The binder covers a patch of the heat shock protein HslJ from Rhizobiaceae where an arginine-bearing strand lies beside a loop with small residues and another arginine. All structures and binding changes described here are a computational model's predictions, not observations.

Target sequence: MKFFTAACAGVFLASAVSAADVPSALQGRWLAESIDGGGVIDRLQTTLEVSAEGGFFGNGGCNRYRGQLKFADKGVAFGPAAATRMACPPATMDQEMKFFRALGEVADFAYDAATRKLTLSDKAGKPLVVLARMDEPAQITITVPGAQSVERNQVAYRCGEETVIADYINAGAVSLVTLTRGDTFTVAANVLAASGAKYAGDALVWWVKGDDATLFDLTKGENDPGLTCAPDA

Starting minibinder, 81 residues: MFDIDGYNVYVMEDQDGEYLLLFVDEENESDEYVYDSSNLDYVDSTDDELTIEFESKDKDIRYRVEADYDDEGVTYDLTEL

Backbone model:
């Protein structure tokens, strides 16, 4: 078992240490909703992005800014920020200056998963900035009782001149497909069929027989023959 | 901001009044690097004007950027030296 020590040492390099330095709940892109207990100006975005490497950056309202997080025993602080020197209307500059001052006073944070809001607080626990997660797509998590694993398989289809990306998802008795058609995204569930695999969702029916599929758009009426789709390989 | 060789370049000032340049790749915003104040060849600033001289990443070209600030914003004039 002597080979065990050399291999384990090589596998467990400092990568785990880097992940522990920035809490995942703090990472991401954030839009300020409240600064110092006050609201923000409508249509004036004050943003914060926090990276896994410990950088922070964004737009204070007028100026782009950046800096590095500092870590204490159980807290976090925002180090000195560098910013551009653009001039903006006084109300815009006021919001930005309040935001930069608030960042300098941060000693702690809390993320509420139910509301998806981040609160940055001073050392006394007073909220300084409340932010919402921005530019994050909506997510749905489904726990399938009794399923041991999730299997995914993605196939690109040519349906006439259109490309349809089908992502087949199976977990125990649950079988879904997602269909991406340009800007359109549909989730369809497997339903009973005499042959092949039939999926229904929204106004679409996706019916797979062998390697090929037929896409029915129910908005086109009952007599529509559908589009024949073949794998794009 | 101004552009050099496929980078968007931002002139920034920290809380101590020191200047730095942030270079962000125009096609890949995750590809970025920073020239802090120790990496700048020359800096001269007034209330309304800023001049910075610096070298390209490959150190084969030297640049001067001149910024003029007013109540409507900032304009940049970039010169190869």
């Amino acid at each position: 078992m002597k080979f065990f020590t050399a291999a384990c040492a090589g596998v467990f390099l400092a990568s785990a240490v880097s992940a522990a330095d920035v809490p995942s709940a703090l990472q991401g892109r954030w839009l300020a909703e409240s600064i110092d207990g006050g609201g923000v100006i409508d249509r004036l975005q004050t943003t914060l992005e926090v990276s896994a490497e410990g950088g922070f950056f964004g737009n204070g309202g007028c100026n782009r800014y950046r800096g590095q997080l500092k870590f204490a025993d159980k807290g976090v602080a925002f180090g000195p920020a560098a910013a551009t020197r653009m001039a903006c209307p006084p109300a815009t500059m006021d919001q930005e200056m309040k935001f930069f001052r608030a960042l300098g006073e941060v000693a702690d944070f809390a993320y509420d998963a139910a509301t998806r809001k981040l609160t940055l607080s001073d050392k006394a626990g007073k909220p300084l900035v409340v932010l919402a997660r921005m530019d994050e797509p909506a997510q749905i998590t489904i726990t399938v009782p009794g399923a041991q694993s999730v299997e995914r398989n993605q196939v690109a289809y040519r349906c006439g001149e259109e490309t349809v990306i089908a992502d087949y998802i199976n977990a125990g008795a649950v079988s879904l497909v997602t269909l991406t058609r340009g800007d359109t995204f549909t989730v369809a569930a497997n339903v009973l069929a005499a042959s092949g695999a039939k999926y229904a969702g929204d106004a679409l029916v996706w019916w797979v027989k062998g390697d090929d599929a037929t896409l029915f758009d129910l908005t086109k009426g009952e007599n529509d023959p559908g589009l024949t789709c073949a794998p794009d390989a | 901001m101004f552009d050099i060789d496929g980078y968007n370049v931002y002139v920034m000032e920290d809380q101590d009044g020191e200047y730095l340049l942030l270079f962000v790749d125009e096609e890949n915003e995750s590809d970025e690097y920073v020239y802090d104040s120790s990496n700048l060849d020359y800096v001269d600033s007034t209330d309304d004007e800023l001049t910075i001289e610096f070298e390209s990443k490959d150190k084969d070209i030297r640049y001067r950027v001149e910024a003029d600030y007013d109540d409507e914003g900032v304009t940049y004039d970039l010169t190869e030296l």

Each variant is compared with the parent sequence, meaning the best design so far. Swaps are always in the binder.

Is E13Q the better binder? E13, on strand 2, makes a backbone hydrogen bond with target A83 and a salt bridge with target R85.

Prediction: No, it is comparable, and the parent sequence stays. Glutamine keeps the backbone bond and still touches R85, while binder Q15 loses target P80. The lost salt bridge seems to contribute little.

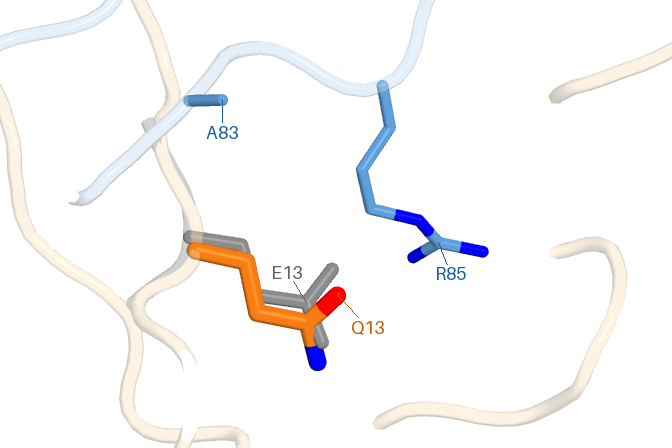
E13Q near target A83 and R85, with the old side chain gray, the new one orange and target residues blue. The close-ups each come from a single predicted structure, whose polar contacts are dashed; only those that persist from model to model count as bonds in the text.

Is M12T bad news for binding? M12, on strand 2, lies against target R64, Y65, R66, A82, A83 and T84.

Prediction: Yes, binding suffers, and the swap is dropped. The variant cannot be placed reliably on the target. Short, branched threonine probably cannot span strand and loop as flexible methionine does.

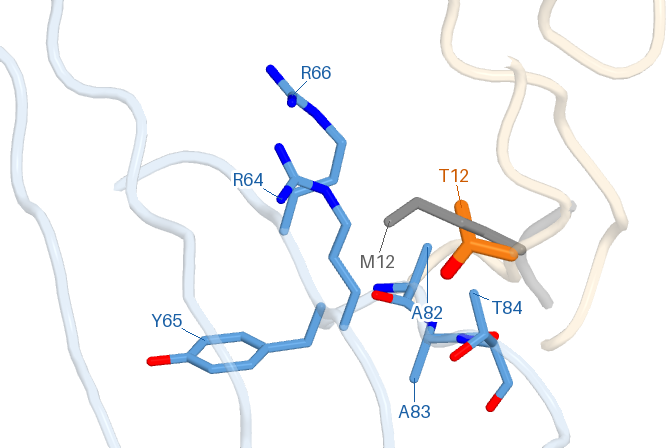
M12T laid onto the parent's pose, with target R64 to R66 and A82 to T84.

Does Q15L leave affinity intact? Q15 sits in a loop and rests against target P80.

Prediction: No, affinity drops, so Q15 stays. The binding pose becomes uncertain, leaving no contacts to explain the loss. This loop may prefer a polar residue.

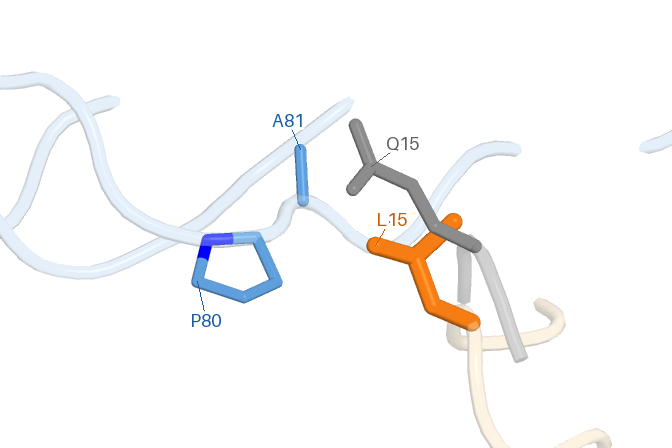
Q15L beside target P80 and A81.

If only improvements are worth making, does L22E qualify? L22, on strand 3, touches target R66.

Prediction: It qualifies; binding rises sharply, and this becomes the parent sequence. E22 lies against target R64 and R66 and forms salt bridges with both. Binder E32 also pairs with R64, while E13 lets go of target R85. A negative charge between the arginines likely offers what leucine cannot.

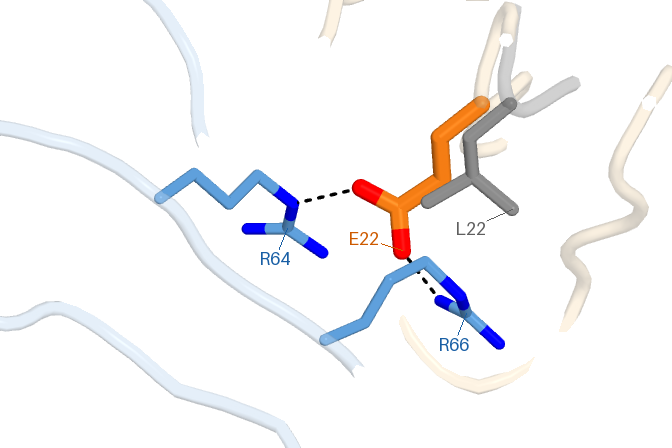
L22E with target R64 and R66.

How does E13V alter recognition of the target? E13 now holds only its backbone bond to target A83.

Prediction: Recognition is about the same, and E13 stays. Valine keeps that bond and touches target R85. The pose shifts, with binder Y19 hydrogen bonding to R85 and E22 lying less closely against target R64. The tolerance makes sense if position 13 works mainly through its backbone.

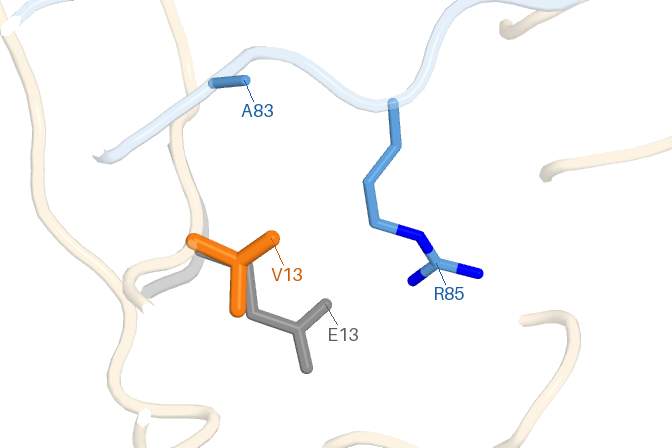
E13V near target A83 and R85, with the old binder laid onto the new pose.

Is D68K the better binder? D68, on strand 7, has no lasting contact with the target.

Prediction: No, it is comparable and is not kept. Lysine makes no steady contact either, which probably explains why reversing the charge matters so little.

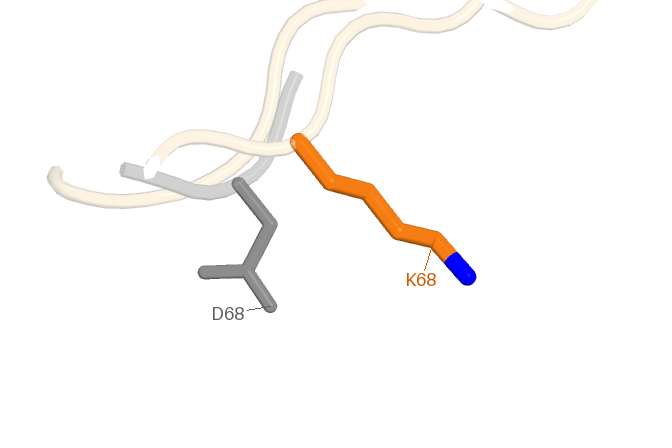
D68K, with no target residue close enough to draw.

Is E32M bad news for binding? E32, on strand 4, forms salt bridges with target R64 and R66.

Prediction: No, binding rises, and E32M joins the parent sequence. Methionine gives up those bridges and settles against target F57. With E22 already pairing with both arginines, a hydrophobic contact is plausibly worth more than another acid.

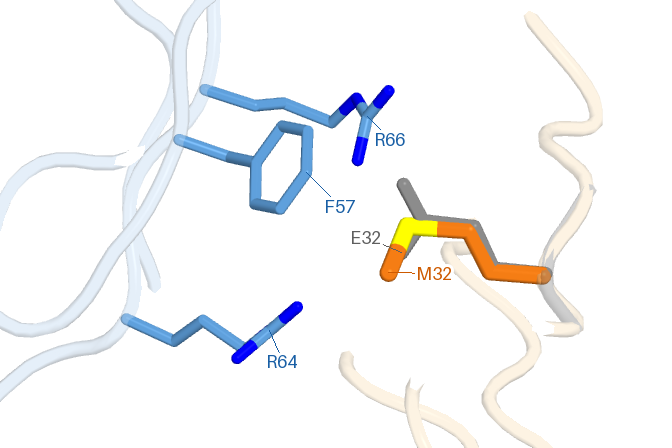
E32M with target F57, R64 and R66, the old binder laid onto the new pose.

Does E22D leave affinity intact? E22 lies along target R64 and R66 and pairs with their charges.

Prediction: No, affinity drops, so E22 stays. Aspartate keeps both salt bridges but no longer nestles against R64. Glutamate's extra carbon apparently provides a fit that charge alone does not.

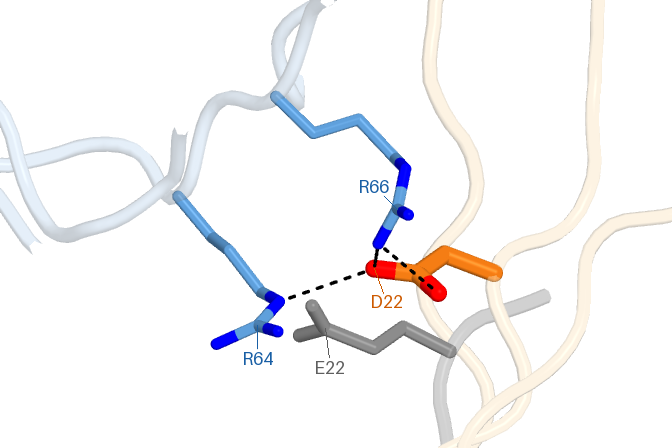
E22D with target R64 and R66.

Does M12F qualify as an improvement? M12 still spans target R64 to R66 and A82 to T84.

Prediction: It does not; binding falls steeply, and M12 stays. Phenylalanine touches the same residues, but binder L20 loses target A82, and E22 no longer lies snugly against the arginines. The rigid ring may prop the surfaces apart.

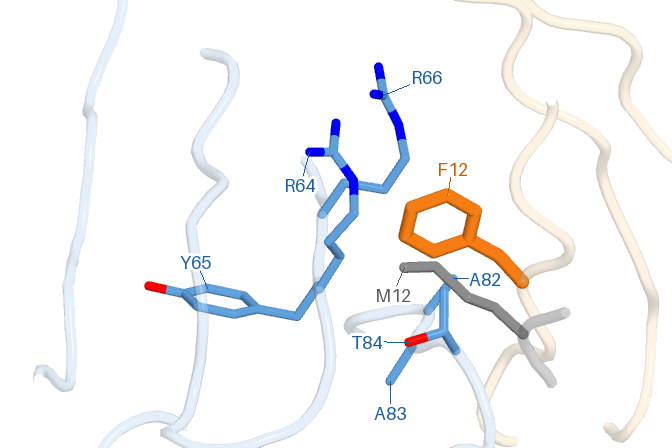
M12F with target R64 to R66 and A82 to T84.

How does Y10L/G17Q/D48Y/Y69W alter recognition? Y10 on strand 2 touches target R64 and T84, and Y69 on strand 7 touches target R85. Loop residue D48 grazes R85, while G17 on strand 3 makes no steady contact.

Prediction: Recognition is much worse, and the set is discarded. No dependable pose emerges. Replacing the tyrosines could disturb their fit against the arginines, but no single swap can be blamed.

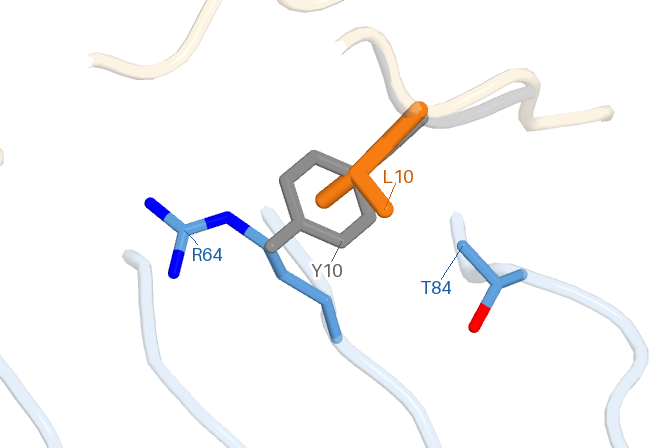
Y10L laid onto the parent's pose, with target R64 and T84.

Is D16K/E22V/N28R/M32F the better binder? Loop residues D16 and N28 do not engage the target, E22 pairs with target R64 and R66, and M32 touches target F57.

Prediction: No, it is far worse and is dropped. The pose shifts, V22 and F32 touch only R66, and binder D14 loses target A82. K16 and R28 make no steady contact. Losing the salt bridges and the F57 contact are likely causes, though their shares are unknown.

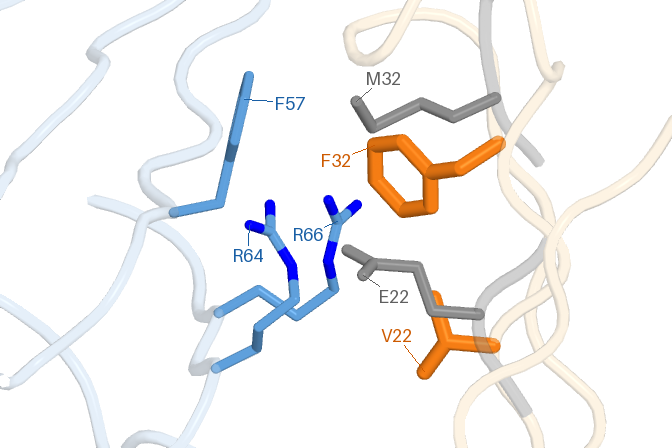
E22V and M32F with target F57, R64 and R66.

Is D14I/E27N/V34Q/G73F bad news for binding? D14 on strand 2 touches target A82, and V34 on strand 4 touches target R66. G73 on strand 8 brushes target A87, while loop residue E27 has no steady partner.

Prediction: Yes, binding suffers badly, and the parent sequence stays. The pose is too uncertain to read. Altered contacts or strain from replacing glycine could be responsible.

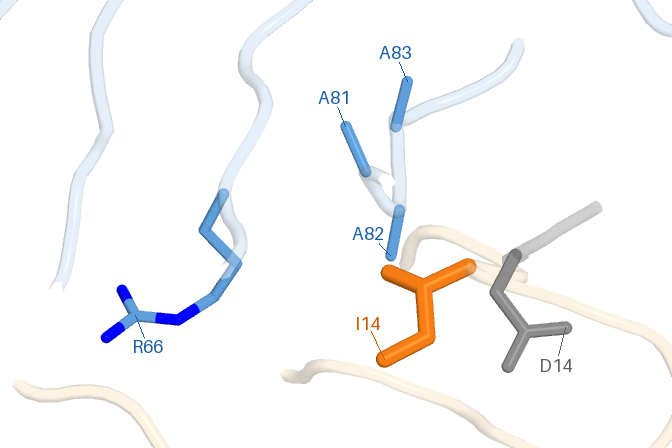
D14I laid onto the parent's pose, with target R66 and A81 to A83.

Does D14M/E22S/Y69F/V74T leave affinity intact? D14 touches target A82, E22 pairs with target R64 and R66, and Y69 touches target R85. V74, on strand 8, only skims target R85 and M86.

Prediction: No, affinity drops sharply, and none of these is kept. The model finds no reliable placement. Serine cannot make E22's salt bridges, a plausible cause that this set does not isolate.

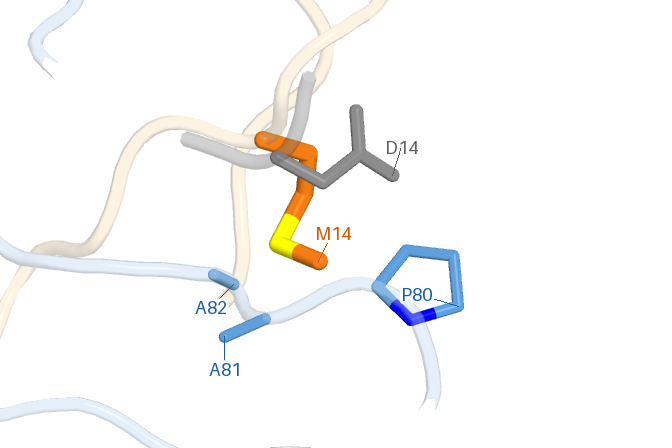
D14M laid onto the parent's pose, with target P80 to A82.

Does E13Q/N28D/A67V/D71A qualify as an improvement? E13 bonds through its backbone to target A83, and loop residue D71 grazes target A87. Neither N28 nor A67, on strand 7, steadily contacts the target.

Prediction: It qualifies; binding goes up, and all four swaps enter the parent sequence. Q13 keeps the backbone bond and touches target R85, binder Y19 hydrogen bonds to R85, and V74 meets target M86. D28, V67 and A71 make no lasting contacts. The binder may sit better against the target loop, but no one swap earns the credit, and E13Q alone was neutral in the starting design.

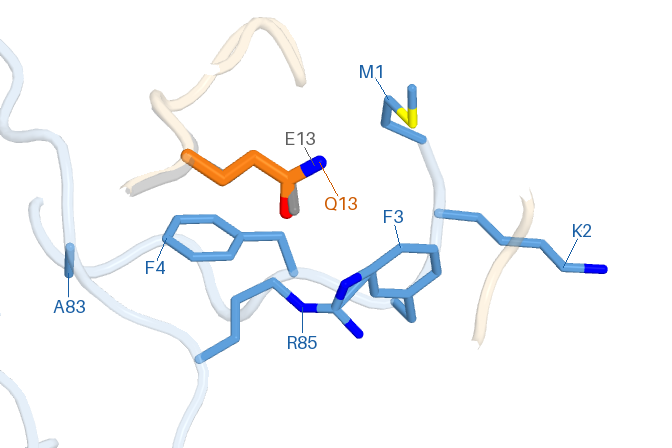
E13Q with target A83, R85 and M1 to F4.

How does G73S alter recognition? G73 has no steady target contact in this parent sequence.

Prediction: Recognition worsens, so G73 stays. Serine adds no contact, and neighboring V74 loses target M86. Glycine may allow a backbone shape that positions V74.

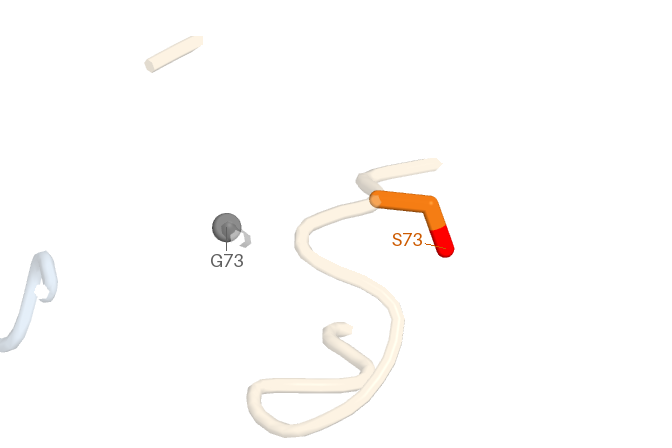
G73S with the old binder laid onto the new pose and no target residue close enough to draw.

Is Y10V/Q13R/S45I/D47G the better binder? Y10 touches target R64 and T84, and Q13 engages target A83 and R85. The backbone of loop residue D47 hydrogen bonds to R85, while S45 on strand 5 has no steady partner.

Prediction: No, it is far worse and is set aside. Its pose remains unresolved. Arginine near R85 may be repelled, and valine offers less surface than tyrosine, but these effects cannot be separated.

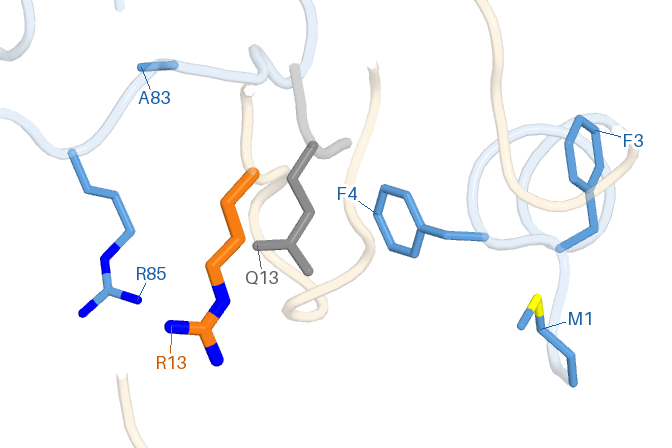
Q13R laid onto the parent's pose, with target A83, R85, M1, F3 and F4.

The best design overall carries E13Q/L22E/N28D/E32M/A67V/D71A. It is predicted to bind far better than the start, with a confidently modelled interface.

Final sequence: MFDIDGYNVYVMQDQDGEYLLEFVDEEDESDMYVYDSSNLDYVDSTDDELTIEFESKDKDIRYRVEVDYDAEGVTYDLTEL

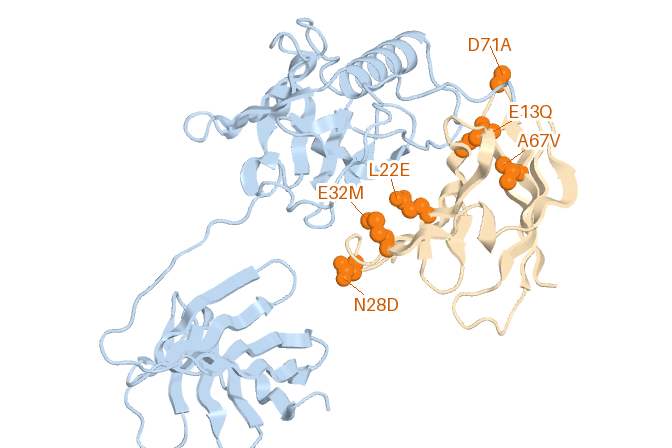
The final complex, with the target pale blue, the binder pale orange and side chains that differ from the start as orange spheres.

For this target, the predictions favor methionine at binder position 12, spanning the target's strand and loop, and glutamate at 22, long enough to both touch and pair with target R64 and R66. With that acid present, they favor methionine at 32 against target F57. Position 13 supplies a backbone bond to target A83 and tolerates glutamate, glutamine or valine. Binder Y10, D14, Y19, L20, V34, D47, Y69 and V74 complete the interface, though none is tested alone.

The predictions argue against threonine or phenylalanine at 12, a shorter acid or leucine at 22, leucine in place of Q15, and serine in place of G73. They favor close fit as well as complementary charge, rather than simply the most salt bridges.